# Tuning an antibody Fv against a NUDIX hydrolase

The target is a NUDIX hydrolase from Rhodobacterales: MNRRFGEAIKAGVKYRPRPGAYGILRLCRQMLITHQSQPDEEYQLPGGGIDAGESPLAALHREVFEETGWGMSVERRMGAFLRYTYMPEYDFWARKICHIYLCRPTRQKGDIPEPFHTAHWIDISEARHILSNQGDRHFVGLL

The starting Fv (chains H: and L:, each numbered sequentially; target residues carry no prefix): VH: QVQLVQSGAEVKKPGASVKVSCKASGYGSTIGDLSWVRQAPGQGLEWMGVIISYSDPKYAQKLQGRVTMTTDTSTSTAYMELRSLRSDDTAVYYCARIKKYGLDVWGQGTTVTVSS VL: DIQMTQSPSSLSASVGDRVTITCRASEDVRYALSWYQQKPGKAPKLLIYAATNLLTGVPSRFSGSGSGTDFTLTISSLQPEDFATYYCQQYYHIGTFGQGTKLEIK

Backbone model:
């Protein structure tokens, strides 16, 4: 059973499933994180939701490229965690299942395609503190 | 990049149905989460509904009972079916990809004309 | 549902003018507001997200401001290609659109 991080489960709320795939792109002592300044400032692992009919690995490759411009190879799946949150863009409460993968960056294929993300190489020891999500911090801590 | 390509223009009589398709194309593309938006001649944009991965679609209240949104993941194609057509359903129908920051990729639009 | 009210409904202006379009939400939508440009016969194009951020490739003469319930789109020096209809959309709670503002050449 996957551990829950973040907001408490709200009584009486119907949560809809939202699986996602996220990558720890590690190169030597550094890893790639994204920074989102709006609507709220967040530091995140690159990744995102798995579309219906899409494999977790396909989603990971797609989202990492969209957010960072990097290609990568997957070394292993590290595990998953649960996060319960409101998703305003869809107007529903989500039960996010966040699958975490250890990845090796291969090459930067282009500029960052998504408009409000910036990507930053940061020391792994610093990432353990700056990542906004408790689950992300937990998995980076397992390195 | 993802491109959304919609089916061609349709002319329908009142009481009929129309089914508009929206196909995602591009390397590794999936249909993803979509919003359907329509625009009557000379009018503004009207949200019709949303189809979200792993969830039932959500529809605009005025269209409840007349609209069905589905996907076929094997062909990366979404469908919007509007039944019991009326003359005021004459519009251009768009599919658009939902991202956290808004509707970033739009189909070219499908003109549906309902005339008696 | 959250209602979005744009003002004005239409506007005549000359090349080089500074143009301001406003959008008011019926409830607090924080920064979850986007602006779209639509030219005749074309699909809308996303210009600004999260109230203030320009998409890559959008000219710097466009700017967005505001939060909560009151938002503004400004074009600092109008160009011939800017004559279009502009829509705001909130995405804090089911993405509803304003009724549009048609910007015409004077």
């Amino acid at each position: 059973m996957n551990r829950r991080f973040g907001e408490a489960i709200k009584a009486g709320v119907k949560y809809r499933p939202r699986p996602g795939a996220y990558g720890i792109l590690r190169l030597c002592r550094q890893m790639l994180i994204t920074h989102q300044s709006q609507p709220d400032e967040e530091y995140q692992l690159p990744g995102g939701g798995i579309d219906a009919g899409e494999s977790p690995l396909a989603a990971l490759h797609r989202e990492v490229f969209e957010e960072t411009g990097w290609g990568m190879s997957v070394e292993r799946r590290m595990g998953a965690f649960l996060r319960y949150t409101y998703m305003p863009e869809y107007d529903f409460w989500a039960r996010k299942i966040c699958h975490i993968y250890l990845c090796r960056p291969t090459r930067q294929k282009g500029d960052i395609p998504e408009p409000f993300h910036t990507a930053h190489w940061i020391d792994i020891s610093e990432a353990r503190h700056i990542l906004s999500n408790q689950g992300d911090r937990h998995f980076v801590g397992l390195l | 990049q993802v491109q959304l390509v919609q089916s061609g223009a349709e002319v329908k009589k009142p009481g009929a149905s129309v089914k508009v398709s929206c196909k995602a194309s591009g390397y590794g593309s999936t249909i993803g989460d979509l919003s359907w938006v329509r625009q009557a001649p000379g009018q503004g944009l009207e949200w019709m509904g949303v189809i979200i991965s792993y969830s039932d679609p959500k529809y605009a209240q005025k269209l409840q009972g007349r609209v069905t949104m589905t996907t076929d993941t094997s062909t990366s194609t979404a469908y919007m079916e509007l039944r019991s057509l009326r003359s005021d359903d004459t519009a251009v129908y768009y599919c658009a990809r939902i991202k956290k920051y808004g509707l970033d990729v739009w189909g070219q639009g499908t003109t549906v004309t309902v005339s008696s | 549902d959250i209602q979005m009210t744009q003002s004005p409904s239409s506007l005549s202006a000359s090349v080089g003018d500074r143009v301001t379009i406003t959008c008011r939400a019926s409830e607090d939508v924080r920064y979850a507001l986007s602006w779209y440009q639509q030219k005749p016969g074309k699909a809308p194009k996303l210009l600004i997200y999260a109230a203030t951020n320009l998409l890559t490739g959008v000219p710097s003469r466009f700017s967005g401001s505001g939060s909560g319930t009151d938002f503004t789109l400004t074009i600092s020096s109008l160009q011939p290609e800017d004559f279009a209809t502009y829509y705001c959309q909130q995405y804090y709670h089911i993405g509803t659109f304003g009724q549009g503002t048609k910007l015409e050449i004077k």

All structures and changes in binding here come from computation, not experiment.

## Around the heavy-chain loops

Q: What verdict would you give H:S55V + L:Y49W for binding the target?

A: Neutral; predicted binding is flat, so the starting design remains the parent, our best so far. In CDR-H2, valine turns a faint contact with R16 into packing. The framework tryptophan keeps F116 but gives up P115, so gains and losses may cancel.

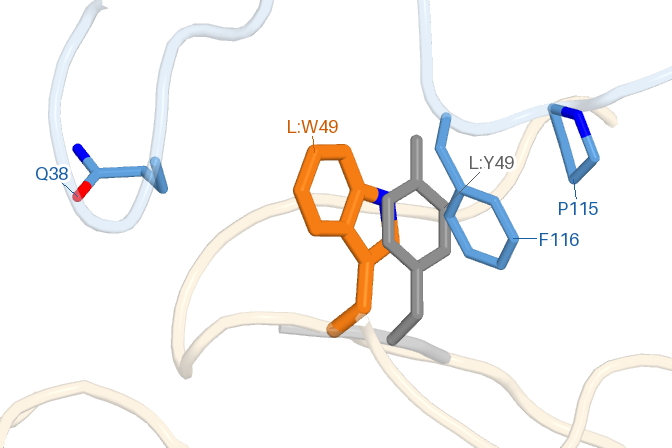
L:Y49W beside Q38, P115 and F116, with the old side chain gray, the new one orange and the target blue. The close-ups each come from a single predicted structure, whose polar contacts are dashed; the text follows the consensus of the predictions, so the two can differ.

Q: After H:T30N + H:K100T, does binding go down?

A: Yes, predicted binding drops sharply. In the parent, H:T30 of CDR-H1 hydrogen-bonds to D51 and rests against E54, while H:K100 of CDR-H3 reaches Q36 and F116. Threonine may lack that reach, but the variant has no reliable docking to check.

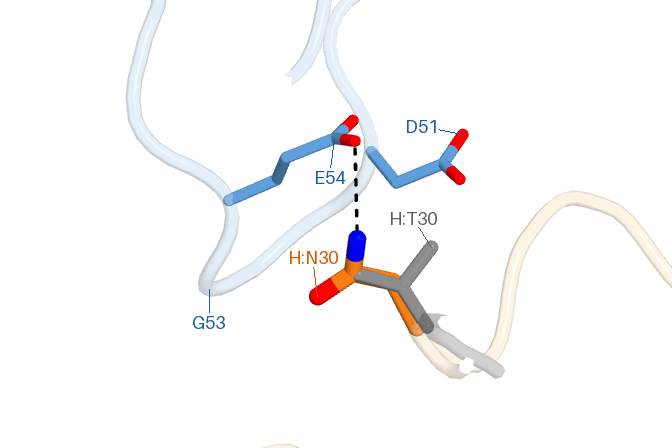
H:T30N near D51, G53 and E54.

Q: Can H:D33Y + H:Y54N be regarded as beneficial?

A: No, it is predicted to be highly detrimental, with no dependable model of the complex. H:D33 in CDR-H1 forms a salt bridge with R18, which neutral tyrosine cannot. In CDR-H2, asparagine removes the ring lying against P19. Either loss could matter.

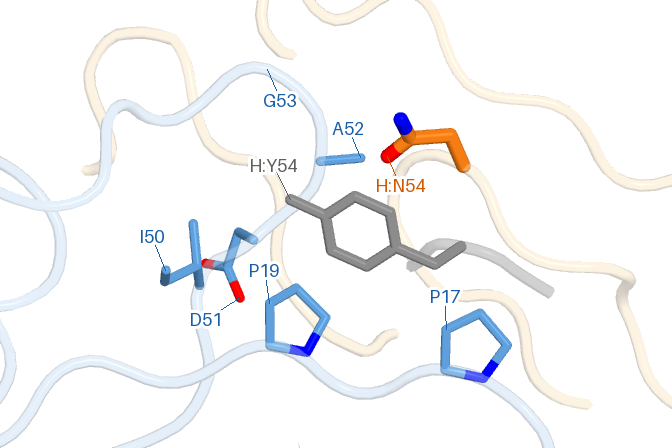
H:Y54N overlaid on the parent's pose, with P17, P19 and I50 through G53.

Q: If we swap in H:Y54D + L:I94K, does the binder hold on differently?

A: Yes, its predicted hold is far weaker, and its placement uncertain. Aspartate again removes the ring at H:54 and could put negative charge near D51. In CDR-L3, L:I94 packs against D91; lysine looks complementary, but the pair fails regardless.

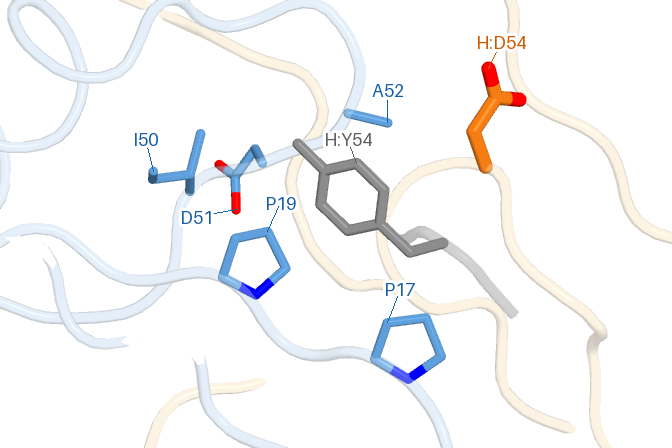
H:Y54D overlaid on the parent's pose, with P17, P19, I50, D51 and A52.

Q: What is the verdict on H:I52M + L:Y49K?

A: Neutral; expected binding is about level, and the parent stays. Methionine in CDR-H2 covers Y90 and F92 as isoleucine does, suggesting that this aromatic patch accepts either hydrophobic shape. Lysine still lies against P115 and F116 and adds a hydrogen bond to the P115 backbone.

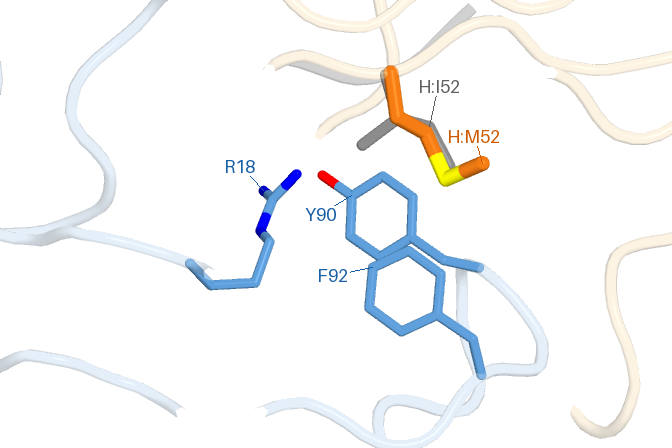
H:I52M with R18, Y90 and F92.

## CDR-H2 and CDR-L3

Q: Does binding fall after H:S55Y + L:Y91E?

A: Yes, the prediction falls steeply and offers no trustworthy pose. H:S55 only grazes R16 and F92, and L:Y91 only grazes P88 and E89, so lost contacts explain little. Tyrosine may be too bulky, or glutamate may repel E89.

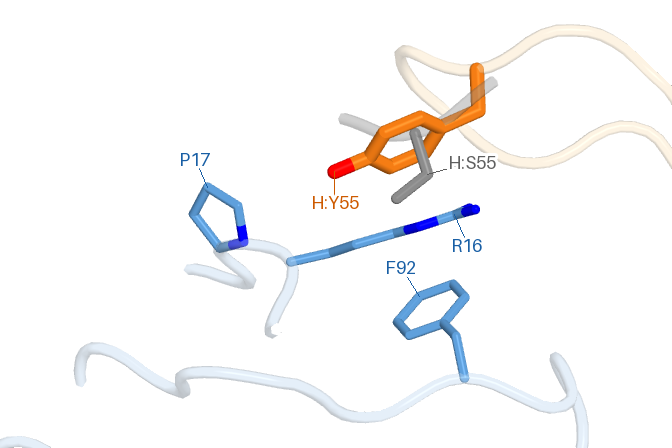
H:S55Y near R16, P17 and F92.

Q: Is H:D33G + L:Y92F beneficial for engaging the target?

A: No, it is strongly detrimental in the prediction, which cannot settle on a binding mode. Glycine can neither pair with R18 nor hydrogen-bond to Y90. L:Y92 merely brushes Y86 and P88 and loses just a hydroxyl, making H:D33G the likelier, though unproven, cause.

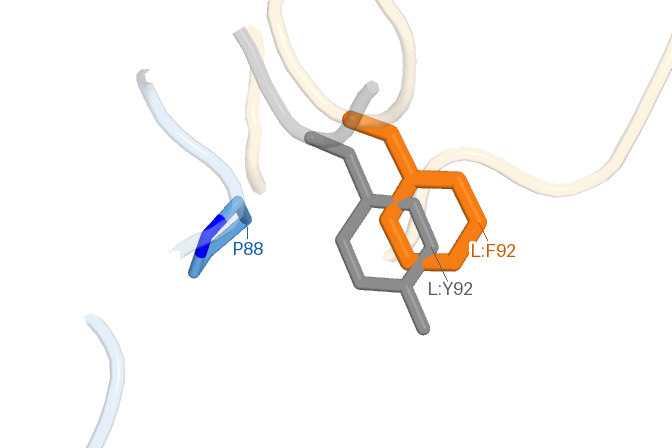
L:Y92F overlaid on the parent's pose, near P88.

Q: With H:S53G + L:Y92L, does the grip change?

A: Yes, the modelled grip weakens. H:S53 packs against D51 and A52 and hydrogen-bonds to the A52 backbone; glycine hardly reaches A52. Neighboring H:Y54 also loses its bond to I50, perhaps because the loop loosens. Leucine stays as peripheral as the tyrosine it replaces.

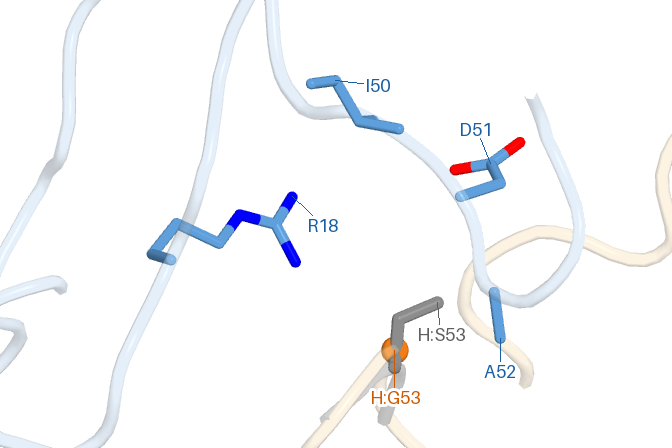
H:S53G with R18, I50, D51 and A52.

Q: How would you judge H:Y54H + H:D56P?

A: Favorable; predicted binding goes up, and this becomes the parent. Histidine keeps a ring against P19 and a hydrogen bond to the I50 backbone, while letting go of D51. Proline packs against R16, which aspartate scarcely meets, and may stiffen CDR-H2. H:V50 and L:I94 now also pack against Y90, though H:S53 loses its bond to A52. The mutations' separate shares are unknown.

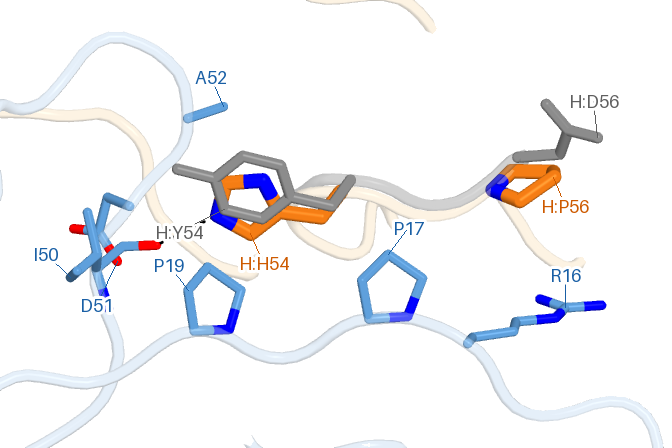
H:Y54H + H:D56P with R16, P17, P19, I50, D51 and A52.

Q: After H:S55D + L:H93A, is binding lower?

A: Yes, much lower by prediction, with no credible pose. In the new parent, L:H93 packs against and hydrogen-bonds to Y86, and alanine removes that ring. H:S55 only skims R16, P17 and F92. Aspartate might seem to suit R16, but no benefit shows in this pairing.

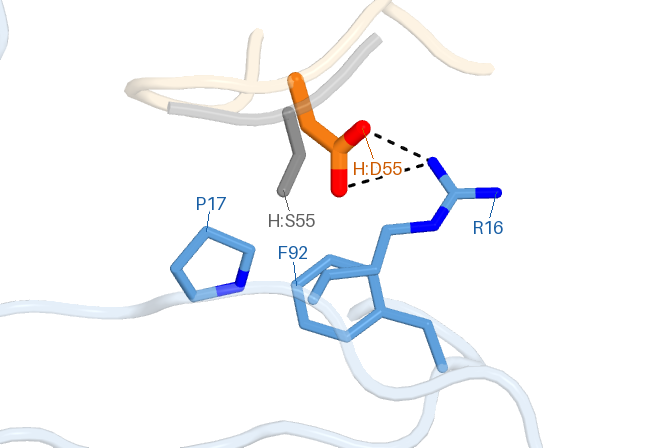
H:S55D near R16, P17 and F92.

Q: Can H:S53R + H:H54N be considered helpful?

A: No, it is predicted to be very harmful, and the docking is unresolved. Arginine puts a long, positive side chain where serine sits lightly beside R18. Asparagine strips the ring from P19, a feature shared by each failing variant at H:54.

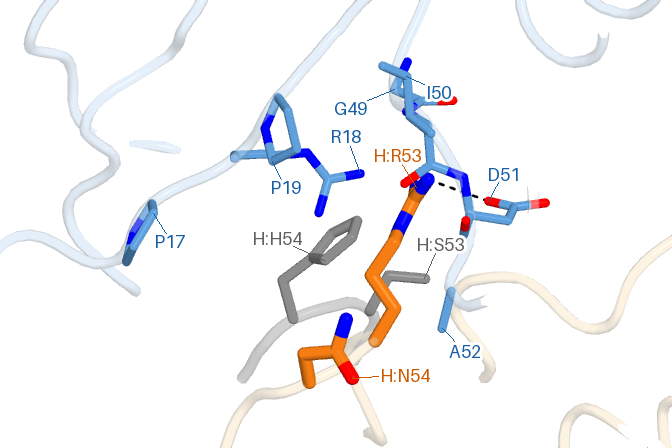
H:S53R + H:H54N with P17 through P19 and G49 through A52.

## The surfaces around D91 and F116

Q: If we swap in H:K58W + L:Y49K, is the hold any different?

A: Yes, the computed hold is far poorer. H:K58 in CDR-H2 forms a salt bridge with D91 and hydrogen-bonds to the Y90 and D91 backbone. Tryptophan trades these for packing on R16 and F92. L:K49 keeps P115 but loses F116 and the tyrosine's backbone bonds. Since L:Y49K appeared in a neutral variant, suspicion leans toward H:K58W, although that parent was different.

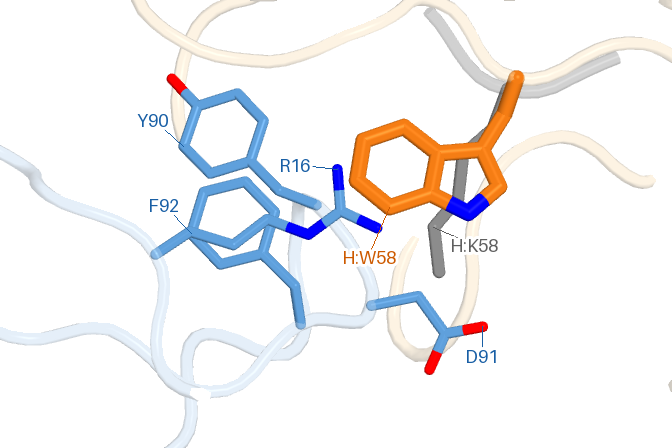
H:K58W with R16, Y90, D91 and F92.

Q: What verdict does H:G102T + L:H93K earn?

A: Favorable; predicted binding rises, and both mutations join the parent. Their direct contacts explain little: threonine just touches F116, where glycine has no steady contact, and lysine leaves Y86 to hover near P88 and E89. Elsewhere in CDR-H3, however, H:K100 gains a hydrogen bond to H117, H:Y101 packs against E89, and H:D104 against F116. The loop may be better seated, and the bond to Y86 appears dispensable.

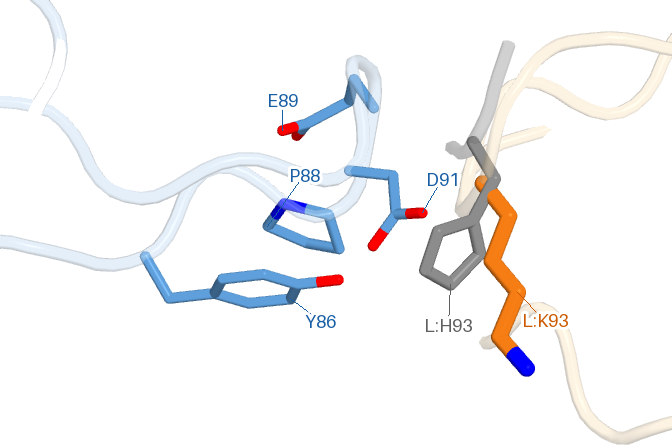
L:H93K with Y86, P88, E89 and D91.

## The D51 loop

Q: Does binding go down with H:T30I + H:I31V?

A: Yes, it is predicted to decline, so the parent stays. Isoleucine still packs against D51 but lacks threonine's hydroxyl, losing the hydrogen bond as well as contact with E54. The shorter valine gives up a slight touch on D51 and A52. This acidic patch probably prefers a polar partner.

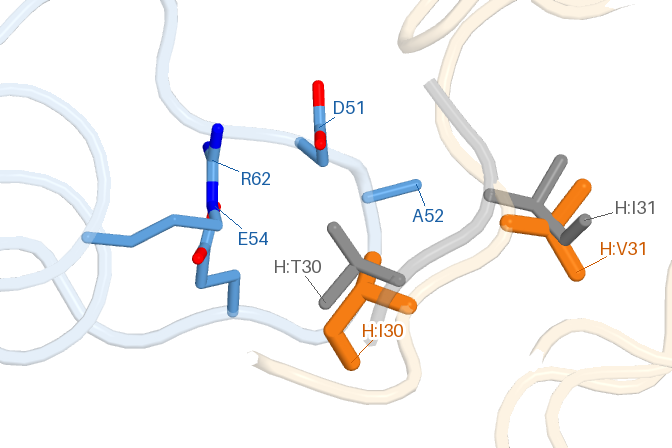
H:T30I + H:I31V with D51, A52, E54 and R62.

Q: Is H:Y27W + H:S53R beneficial?

A: No, it is predicted to be severely detrimental. Neither aromatic at H:27 makes steady target contact. Unlike the lightly touching serine, arginine forms a salt bridge with D51 and bonds to the G49 backbone, but it also approaches R18 and R62. Repulsion may outweigh those gains, consistent with the earlier H:S53R variant.

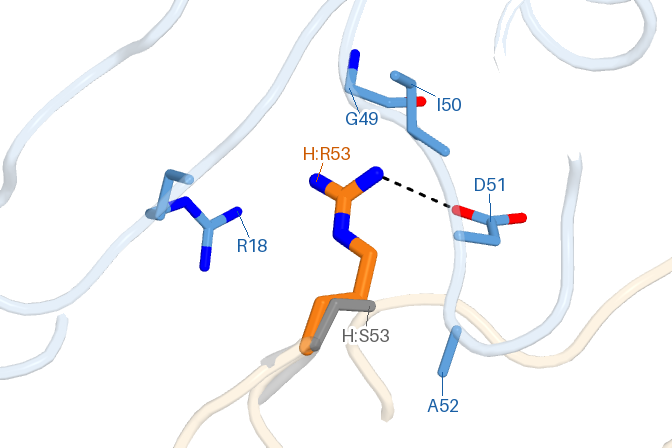
H:S53R with R18 and G49 through A52.

## What the target wants

The best design carries H:Y54H + H:D56P + H:G102T + L:H93K. Its predicted binding is far better than the start's, with moderate confidence in the interface.

Its sequence: VH: QVQLVQSGAEVKKPGASVKVSCKASGYGSTIGDLSWVRQAPGQGLEWMGVIISHSPPKYAQKLQGRVTMTTDTSTSTAYMELRSLRSDDTAVYYCARIKKYTLDVWGQGTTVTVSS VL: DIQMTQSPSSLSASVGDRVTITCRASEDVRYALSWYQQKPGKAPKLLIYAATNLLTGVPSRFSGSGSGTDFTLTISSLQPEDFATYYCQQYYKIGTFGQGTKLEIK

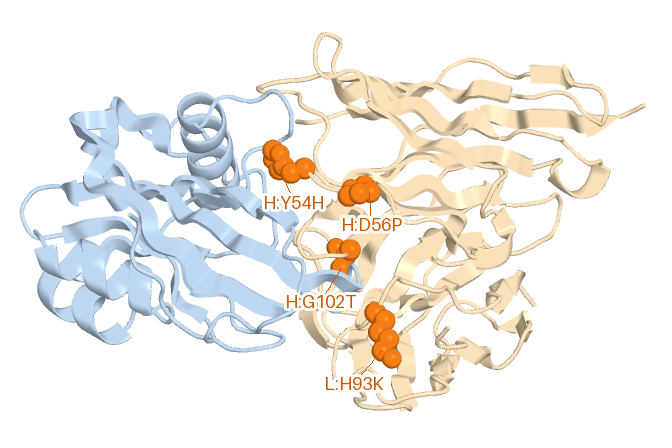
The final complex, with the target pale blue, the binder pale orange and mutated side chains as orange spheres.

The predictions favor a binder that matches each patch's chemistry. Keep a hydroxyl at H:30 for D51, an acid at H:33 for R18, and lysine at H:58 for the D91 backbone. Cover Y90 and F92 with hydrophobic side chains, chiefly at H:52, with H:V50, H:I98 and L:I94 helping on Y90. In CDR-H2, favor small serine at H:53, a ring against P19 at H:54, and histidine there paired with H:P56.

In CDR-H3, the models use positive H:R97 and H:K99 to meet the acidic group of E63, E66 and E114. H:K100, L:Y49 and L:L55 gather around F116, and H:T102 with L:K93 is the favored pairing.

The predictions argue against arginine or glycine at H:53, losing the H:54 ring, and removing the charges at H:33 or H:58. Because every variant carries paired mutations, these single-position lessons remain inferences.